The target is a Maf-like protein from Candidatus Kaiserbacteria.

Target sequence: MIADMKKAREKRTITICSSASFYKQVLEAKTFLEQTGFKVLIPLVARDMEKNKDFRVERYKTWFKKPDDYKRKKFLTKKHFEKVIRGDITLVLNYEKNGVPGYVGGAVLMEMAIALHHRKPIYLLNPIPKSVSYKEELLGMSPMILDGDLANIK

Starting binder sequence: NEEQVDRIIDAIVKLYVEVYGDDDDLEKALKFHDKLMEKSKDVLKKADKLTDKEIFDLLLEIYNKYIQ

The predicted pose of the binder on its target:
Amino acid sequence: MIADMKKAREKRTITICSSASFYKQVLEAKTFLEQTGFKVLIPLVARDMEKNKDFRVERYKTWFKKPDDYKRKKFLTKKHFEKVIRGDITLVLNYEKNGVPGYVGGAVLMEMAIALHHRKPIYLLNPIPKSVSYKEELLGMSPMILDGDLANIK
Amino acid sequence: NEEQVDRIIDAIVKLYVEVYGDDDDLEKALKFHDKLMEKSKDVLKKADKLTDKEIFDLLLEIYNKYIQ
């Protein structure tokens, strides 16, 4: 009875933020979280990587070779900010990259700032990286650490 | 005038959500952005005299006329 009434409520929305290096894991997390009962918003490019079955980041970040494409980058940045703002929960998938456990890139750091400003709870999948120049900022955002287990999102 | 460009881009993002919701496609999103930026040059020239709602409404008109 009470459980049936809770099913009539809107699903909570998780917006996933991640380095493009982890977009395979983003897709896996999306599947798991949707099966758990969340609506999930993912980075636009991760959807295209899935459709193309091509997870090579350089194929999608054209501004490294075509500087005029930074105009499009601003649009894409703002588009993911909108997803963070529209979501109920911000989830950061911070896997190891280039020898840094719990890697958080510059774009994700900006998205966490947007989440903080808009009072969205922030979850990190893995512990805050210990040896990054912006560790103080990460700690200051008071993220909730999942210790590798997506089932810990409440 | 980079502030007014940002206001146009913000309106484009909002309009994309109104039109397509959560249906994301990279090529569609980039074409949507590029075409609206191109067709909104006159809006950009007067944006400092417009509210954000007026900018959005003008972009919606451009969308209906040139993109839909």

All structures and binding effects here are computed, not measured, and may be mistaken.

## Variant 1: V13T/L30W

I'd call V13T/L30W a heavy loser for predicted binding, and the parent sequence stays. In the parent, binder Val13 rests against target Phe75, Lys78, Lys79 and Glu82, and binder Leu30 against target Arg72 and Leu76. The variant cannot be placed reliably, so a polar threonine or a bulky tryptophan at these packed sites is only a possible cause.

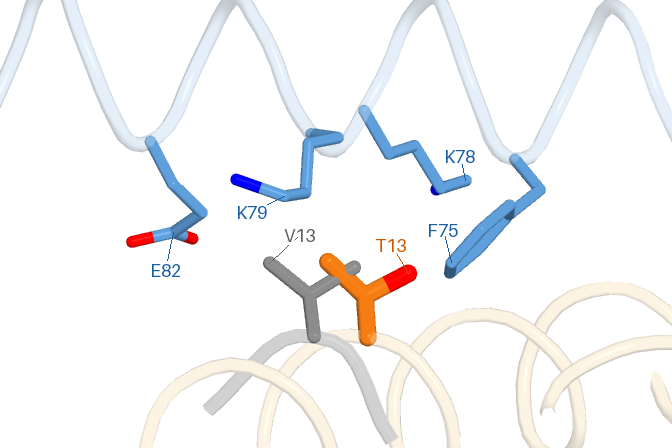
V13T by target Phe75, Lys78, Lys79 and Glu82, with the old side chain gray, the new one orange and target residues blue. Throughout, dashed lines are the polar contacts of just the one model drawn; the text follows the consensus of the predictions, so the two can differ.

## Variant 2: V17G/D24W/D25Y/H33Y

Given V17G/D24W/D25Y/H33Y, the binder will likely bind far worse, so the edits are dropped. The binder's loop trades salt bridges to target Lys51, Lys79 and Lys83 for contacts with Arg47 and Lys51 that offer no countercharge. Binder Gly17 loses the packing on target Glu82. Binder Tyr33 reaches target Lys71 and Arg72, evidently without compensating.

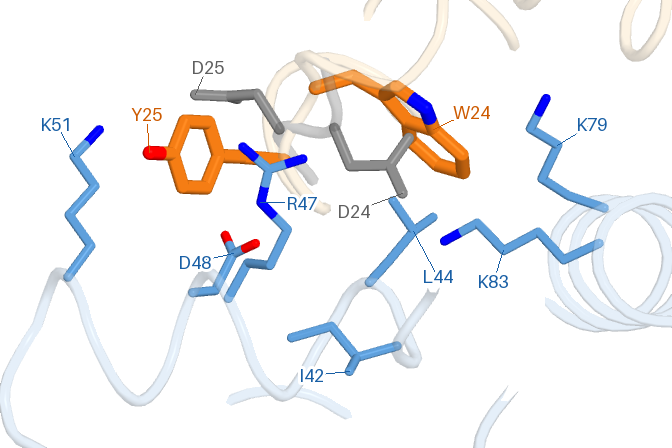
D24W/D25Y near target Arg47, Lys51, Lys79 and Lys83.

## Variant 3: D10T/Y16S/V17E/D22N

Predicted affinity after D10T/Y16S/V17E/D22N: improved. Binder Glu17 adds salt bridges to target Lys79 and Arg86, while binder Thr10 and Ser16 hydrogen-bond to target Lys78 and Lys79. These gains may outweigh the bridges lost from binder positions 10 (to Lys78) and 22 (to Lys39 and Arg86). All four edits enter the parent sequence.

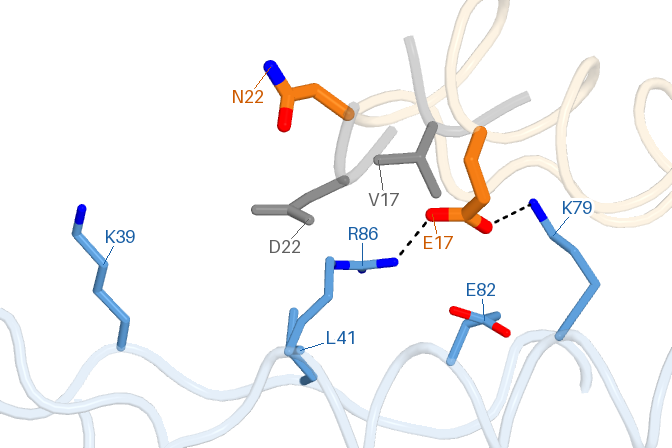
V17E/D22N near target Lys39, Lys79, Glu82 and Arg86.

## Variant 4: D6W/D24N/L26A/M37F

D6W/D24N/L26A/M37F is modelled to bind far more weakly than the parent sequence, which stands. No dependable complex emerges. The edits remove the binder acids paired with target Lys74, Lys78 and Lys83, shrink the leucine lying against target Val45 and Tyr60, and put a ring beside target Lys71. Any of these could matter.

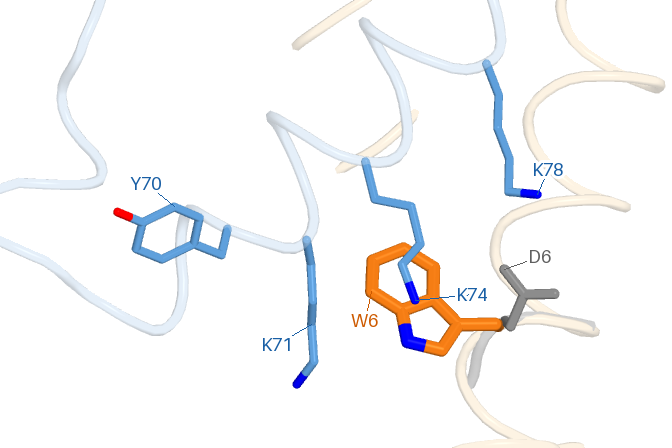
D6W laid onto the parent's pose, near target Lys71, Lys74 and Lys78.

## Variant 5: N22D/H33F

Swapped into the parent sequence, N22D/H33F boosts predicted binding and is kept. Binder Asn22 has no lasting contact, whereas the restored aspartate again pairs with target Lys39 and Arg86. Binder Phe33 touches the same target residues as the histidine, Lys71, Arg72 and Phe75. Its nonpolar ring may better suit that aromatic residue and the two aliphatic stems, though either edit could supply the gain.

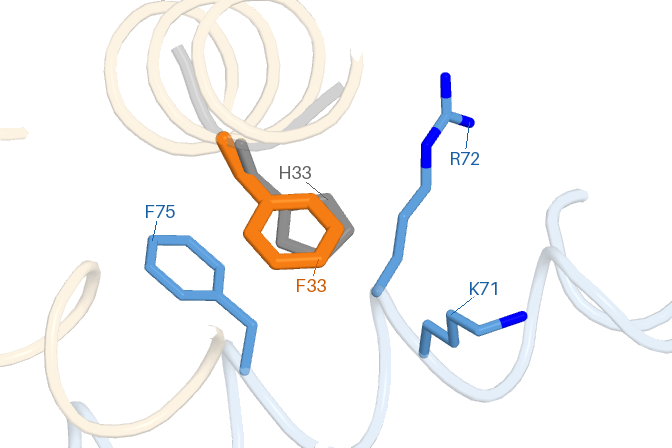
H33F against target Lys71, Arg72 and Phe75.

## Variant 6: I9A/G21D/L26F/F33Y

I9A/G21D/L26F/F33Y versus the parent sequence: a large predicted advantage to the parent, which stays. Binder Ala9 loses the isoleucine's hold on target Lys71, Lys74 and Phe75, and binder Tyr33 keeps only Phe75. Binder Phe26 leaves target Tyr60 for Leu44, Arg72 and Phe75, while binder Asp21 finds no partner. Thinner packing around target Lys71 is one plausible cost.

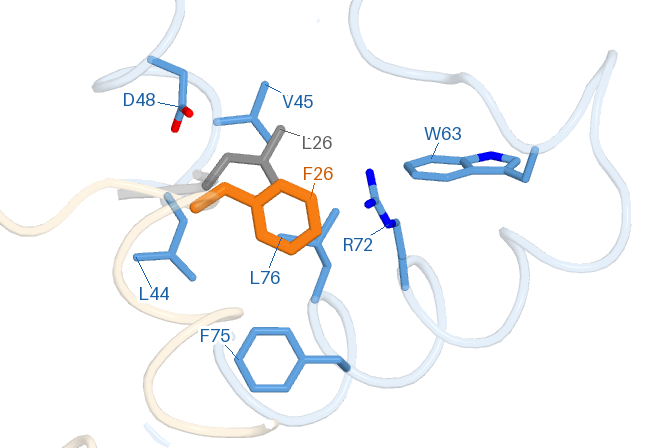
L26F among target Leu44, Val45, Arg72, Phe75 and Leu76.

## Variant 7: I9Y/D25R

I'd expect I9Y/D25R to lose badly on binding, and it is set aside. Binder Tyr9 shifts from target Lys71 toward Lys78, and binder Asp6 and Thr10 lose their links to target Lys74 and Lys78, respectively. Binder Arg25 replaces a salt bridge to target Lys51 with a neighboring like charge, which probably repels.

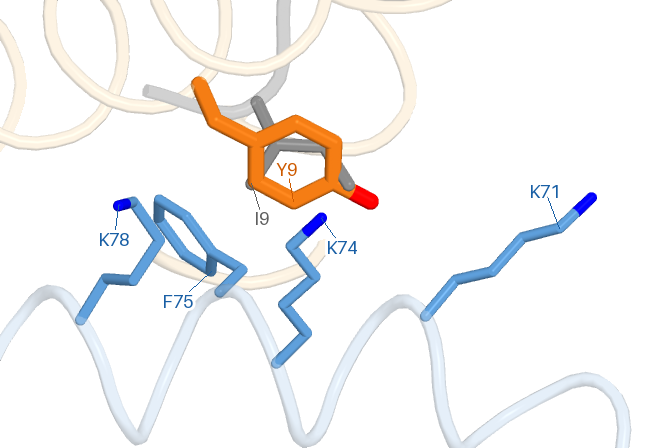
I9Y near target Lys71, Lys74, Phe75 and Lys78.

## Variant 8: E17L/D25H

With E17L/D25H, the binder will likely bind much worse, so the parent sequence is retained. Both edits remove binder acids, one paired with target Lys79 and Arg86, the other with Lys51. With no trustworthy pose, the blame cannot be divided. The starting binder docks with valine at 17, so losing that charge seems an incomplete explanation.

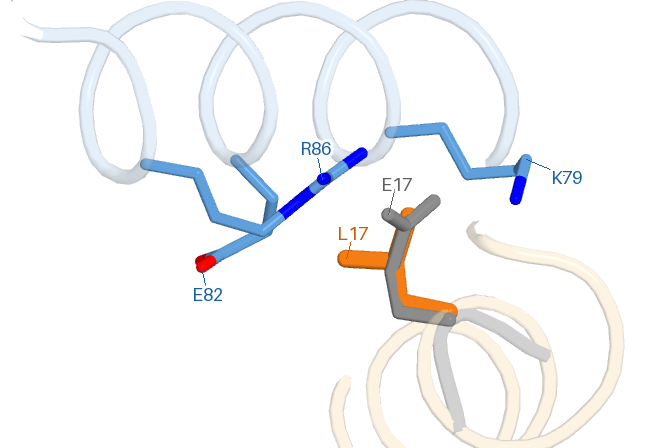
E17L laid onto the parent's pose, near target Lys79, Glu82 and Arg86.

## Variant 9: L26I/D34E

Computed affinity after L26I/D34E: sharply reduced, and the edits are discarded. Binder Glu34 preserves the salt bridge to target Arg72. Binder Ile26 exchanges target Val45 and Tyr60 for Leu44 and Trp63 and loses a backbone hydrogen bond to Asp48. Binder Asp23 also loses its bridge to target Arg47. Isoleucine's branching near the backbone may unsettle the start of the binder's second helix.

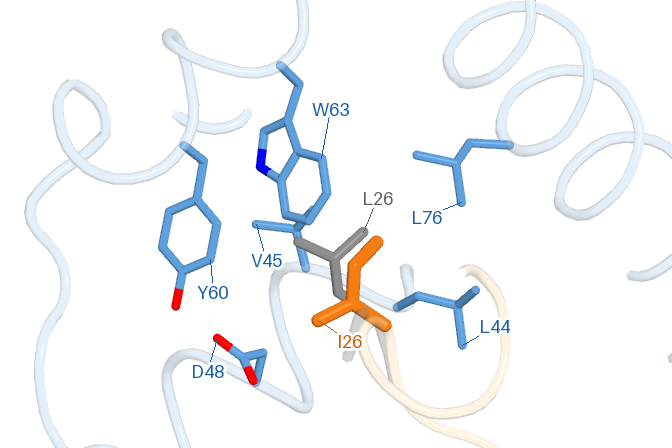
L26I among target Leu44, Val45, Asp48, Tyr60 and Trp63.

## Variant 10: V13A/E17V

V13A/E17V is predicted to bind more strongly than the parent sequence and replaces it. Binder Ala13 keeps the valine's contacts with target Phe75, Lys78 and Lys79. Binder Val17 gives up two salt bridges but nestles against target Lys79, Glu82, Lys83 and Arg86. Arg86 loses binder Asp22 as a partner and gains Lys14 and Glu18. The smaller side chains may together let the binder's first helix sit closer.

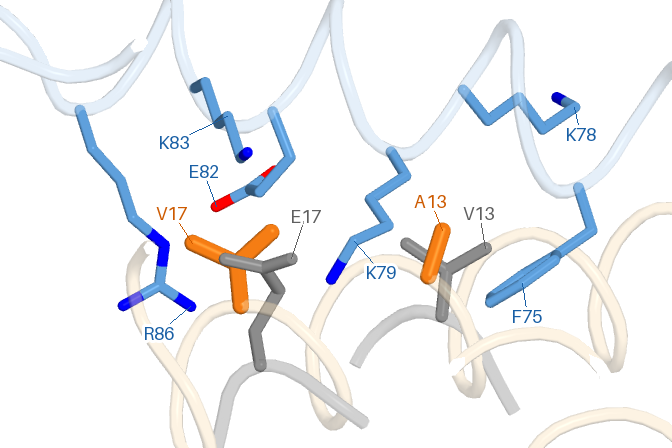
V13A/E17V along target Phe75, Lys79, Glu82 and Arg86.

## Variant 11: I12A/L36I

Introducing I12A/L36I leaves predicted binding about the same, and the parent sequence stays. Binder Ala12 still touches target Phe75, now joined by binder Phe32, which may make up for the lost bulk. Binder position 36 has no persistent target contact with either side chain.

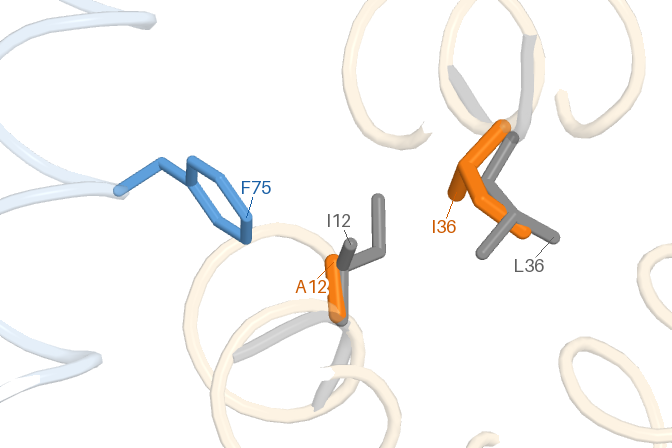
I12A/L36I, with target Phe75.

## Variant 12: V17G/D24Y/A29V/F33L

V17G/D24Y/A29V/F33L versus the parent sequence: the parent leads by far in predicted binding and is kept. The binder docks differently. Its Tyr24, Val29 and Leu33 meet target Phe81, Met110, Ala113, Ile114 and His117, while its Gly17 has no stable contact. Losing the salt bridge to target Lys79 and reshaping the packing around Phe75 may make the original site less favorable.

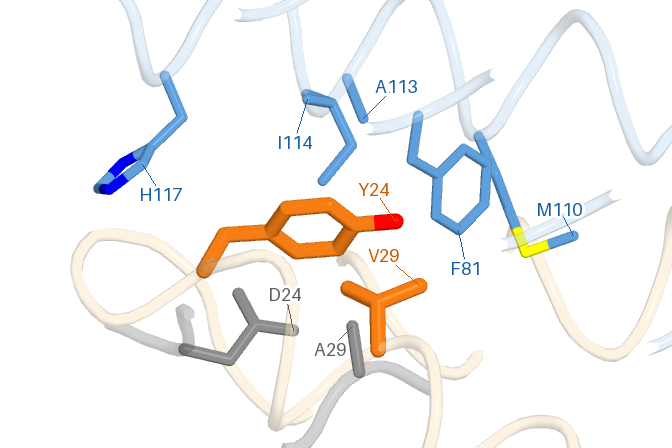
D24Y/A29V with the parent laid onto the new pose, near target Phe81, Met110, Ile114 and His117.

## Variant 13: D6Q/V17D

I'd call D6Q/V17D a big loser for modelled binding, so it goes no further. Binder Gln6 hydrogen-bonds to target Lys74, probably a poor substitute for salt bridges to both Lys74 and Lys78. Binder Asp17 pairs with target Arg86 but stops packing on Lys79 and Lys83, and binder Lys14 and Glu18 lose their links to Arg86.

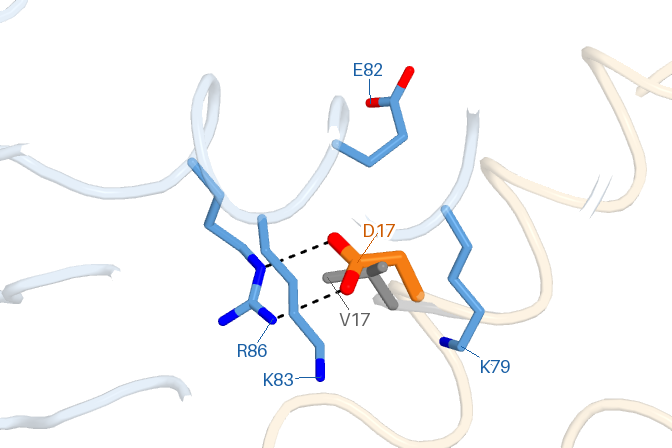
V17D near target Lys79, Glu82, Lys83 and Arg86.

## Variant 14: A13P/D25S

If given A13P/D25S, the binder will likely bind far worse, and neither edit is kept. Binder Pro13 retains the alanine's contacts, but proline tends to distort a helix. That may be why binder Asp6 and Thr10 release target Lys78 and binder Ile9 leaves target Phe75. Binder Ser25 also forfeits the salt bridge to target Lys51.

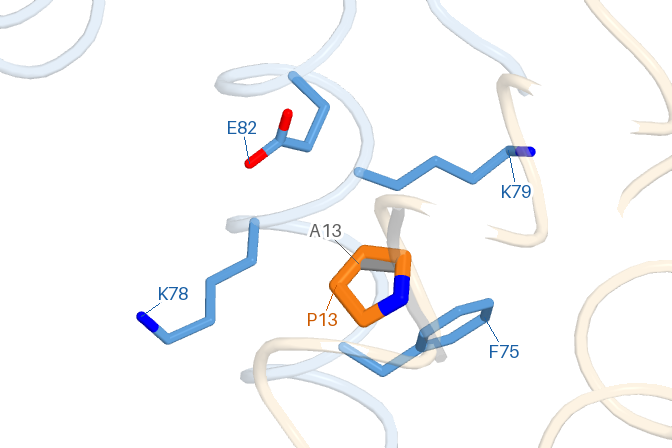
A13P against target Phe75, Lys78 and Lys79.

## Variant 15: S16H/A29V

Expected affinity after S16H/A29V: reduced, so the parent sequence stands. Binder His16 leans on target Lys79 without the serine's hydrogen bond. Binder Val29 keeps its contacts with target Leu44 and Phe75 and also reaches Lys79, which loses its salt bridge to binder Asp24. The two larger side chains may crowd this lysine.

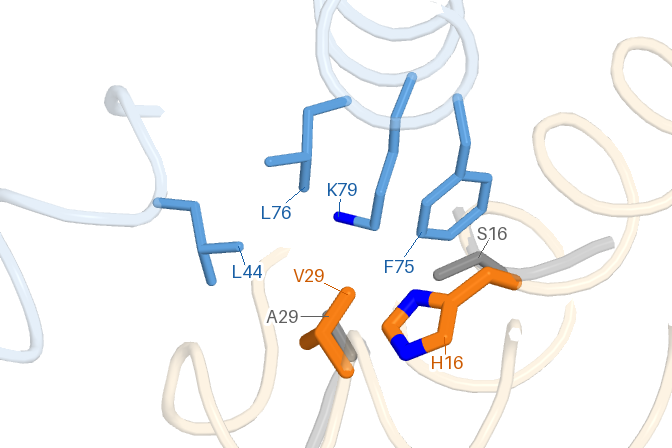
S16H/A29V near target Leu44, Phe75 and Lys79.

## Variant 16: D6N/A29I

D6N/A29I is computed to bind far more weakly than the parent sequence and is dropped. No reliable pose is found. Binder Asn6 lacks the charge that pairs with target Lys74 and Lys78, and binder Ile29 may be too large for the alanine's spot against target Leu44 and Phe75.

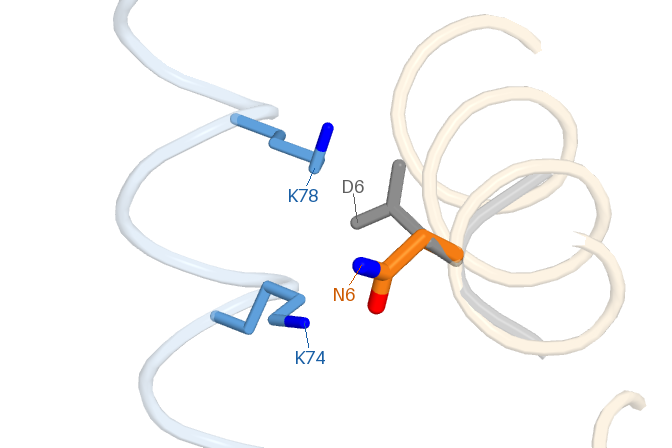
D6N laid onto the parent's pose, near target Lys74 and Lys78.

## What the predictions favor

The best design is variant 10, with far better predicted binding than the start and a confidently modelled interface. Its net edits are D10T/V13A/Y16S/H33F, since positions 17 and 22 return to their original residues.

Final binder sequence: NEEQVDRIITAIAKLSVEVYGDDDDLEKALKFFDKLMEKSKDVLKKADKLTDKEIFDLLLEIYNKYIQ

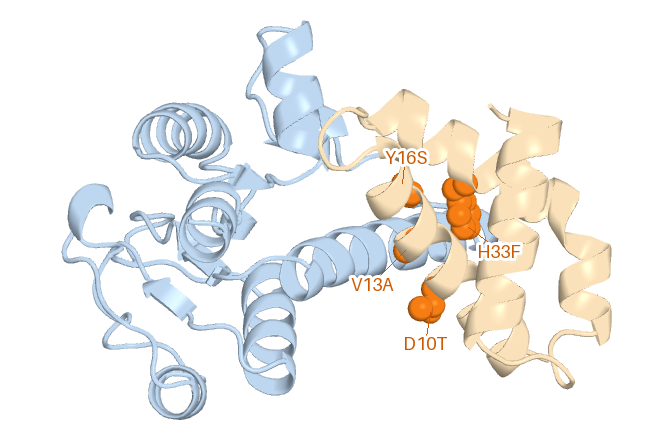
The final complex, with the target pale blue, the binder pale orange and side chains that differ from the start as orange spheres.

Every variant combines edits, so preferences at single positions are inferences. The predictions favor a close nonpolar fit around target Phe75, using binder Ile9, Phe33 and small residues at 13 and 29, with position 12 more forgiving. Beside this core, binder Leu26 and Leu30 cover target Leu76, and binder Val17 lies among the side chains of target Lys79, Glu82, Lys83 and Arg86. Small hydroxyl residues at binder positions 10 and 16 suit target Lys78 and Lys79.

Around the rim, the predictions favor binder acids facing the target's positive charges: Asp6 to Lys74 and Lys78, Glu18 to Arg86, Asp22 to Lys30 and Lys83, Asp24 to Lys79, Asp25 to Lys51, and Asp34 to Arg72.

On the binder, they argue against removing the acids at 6, 24 or 25, enlarging Ala29, replacing Ile9 or Leu26, using tyrosine or leucine at 33, and putting proline at 13 or glycine at 17.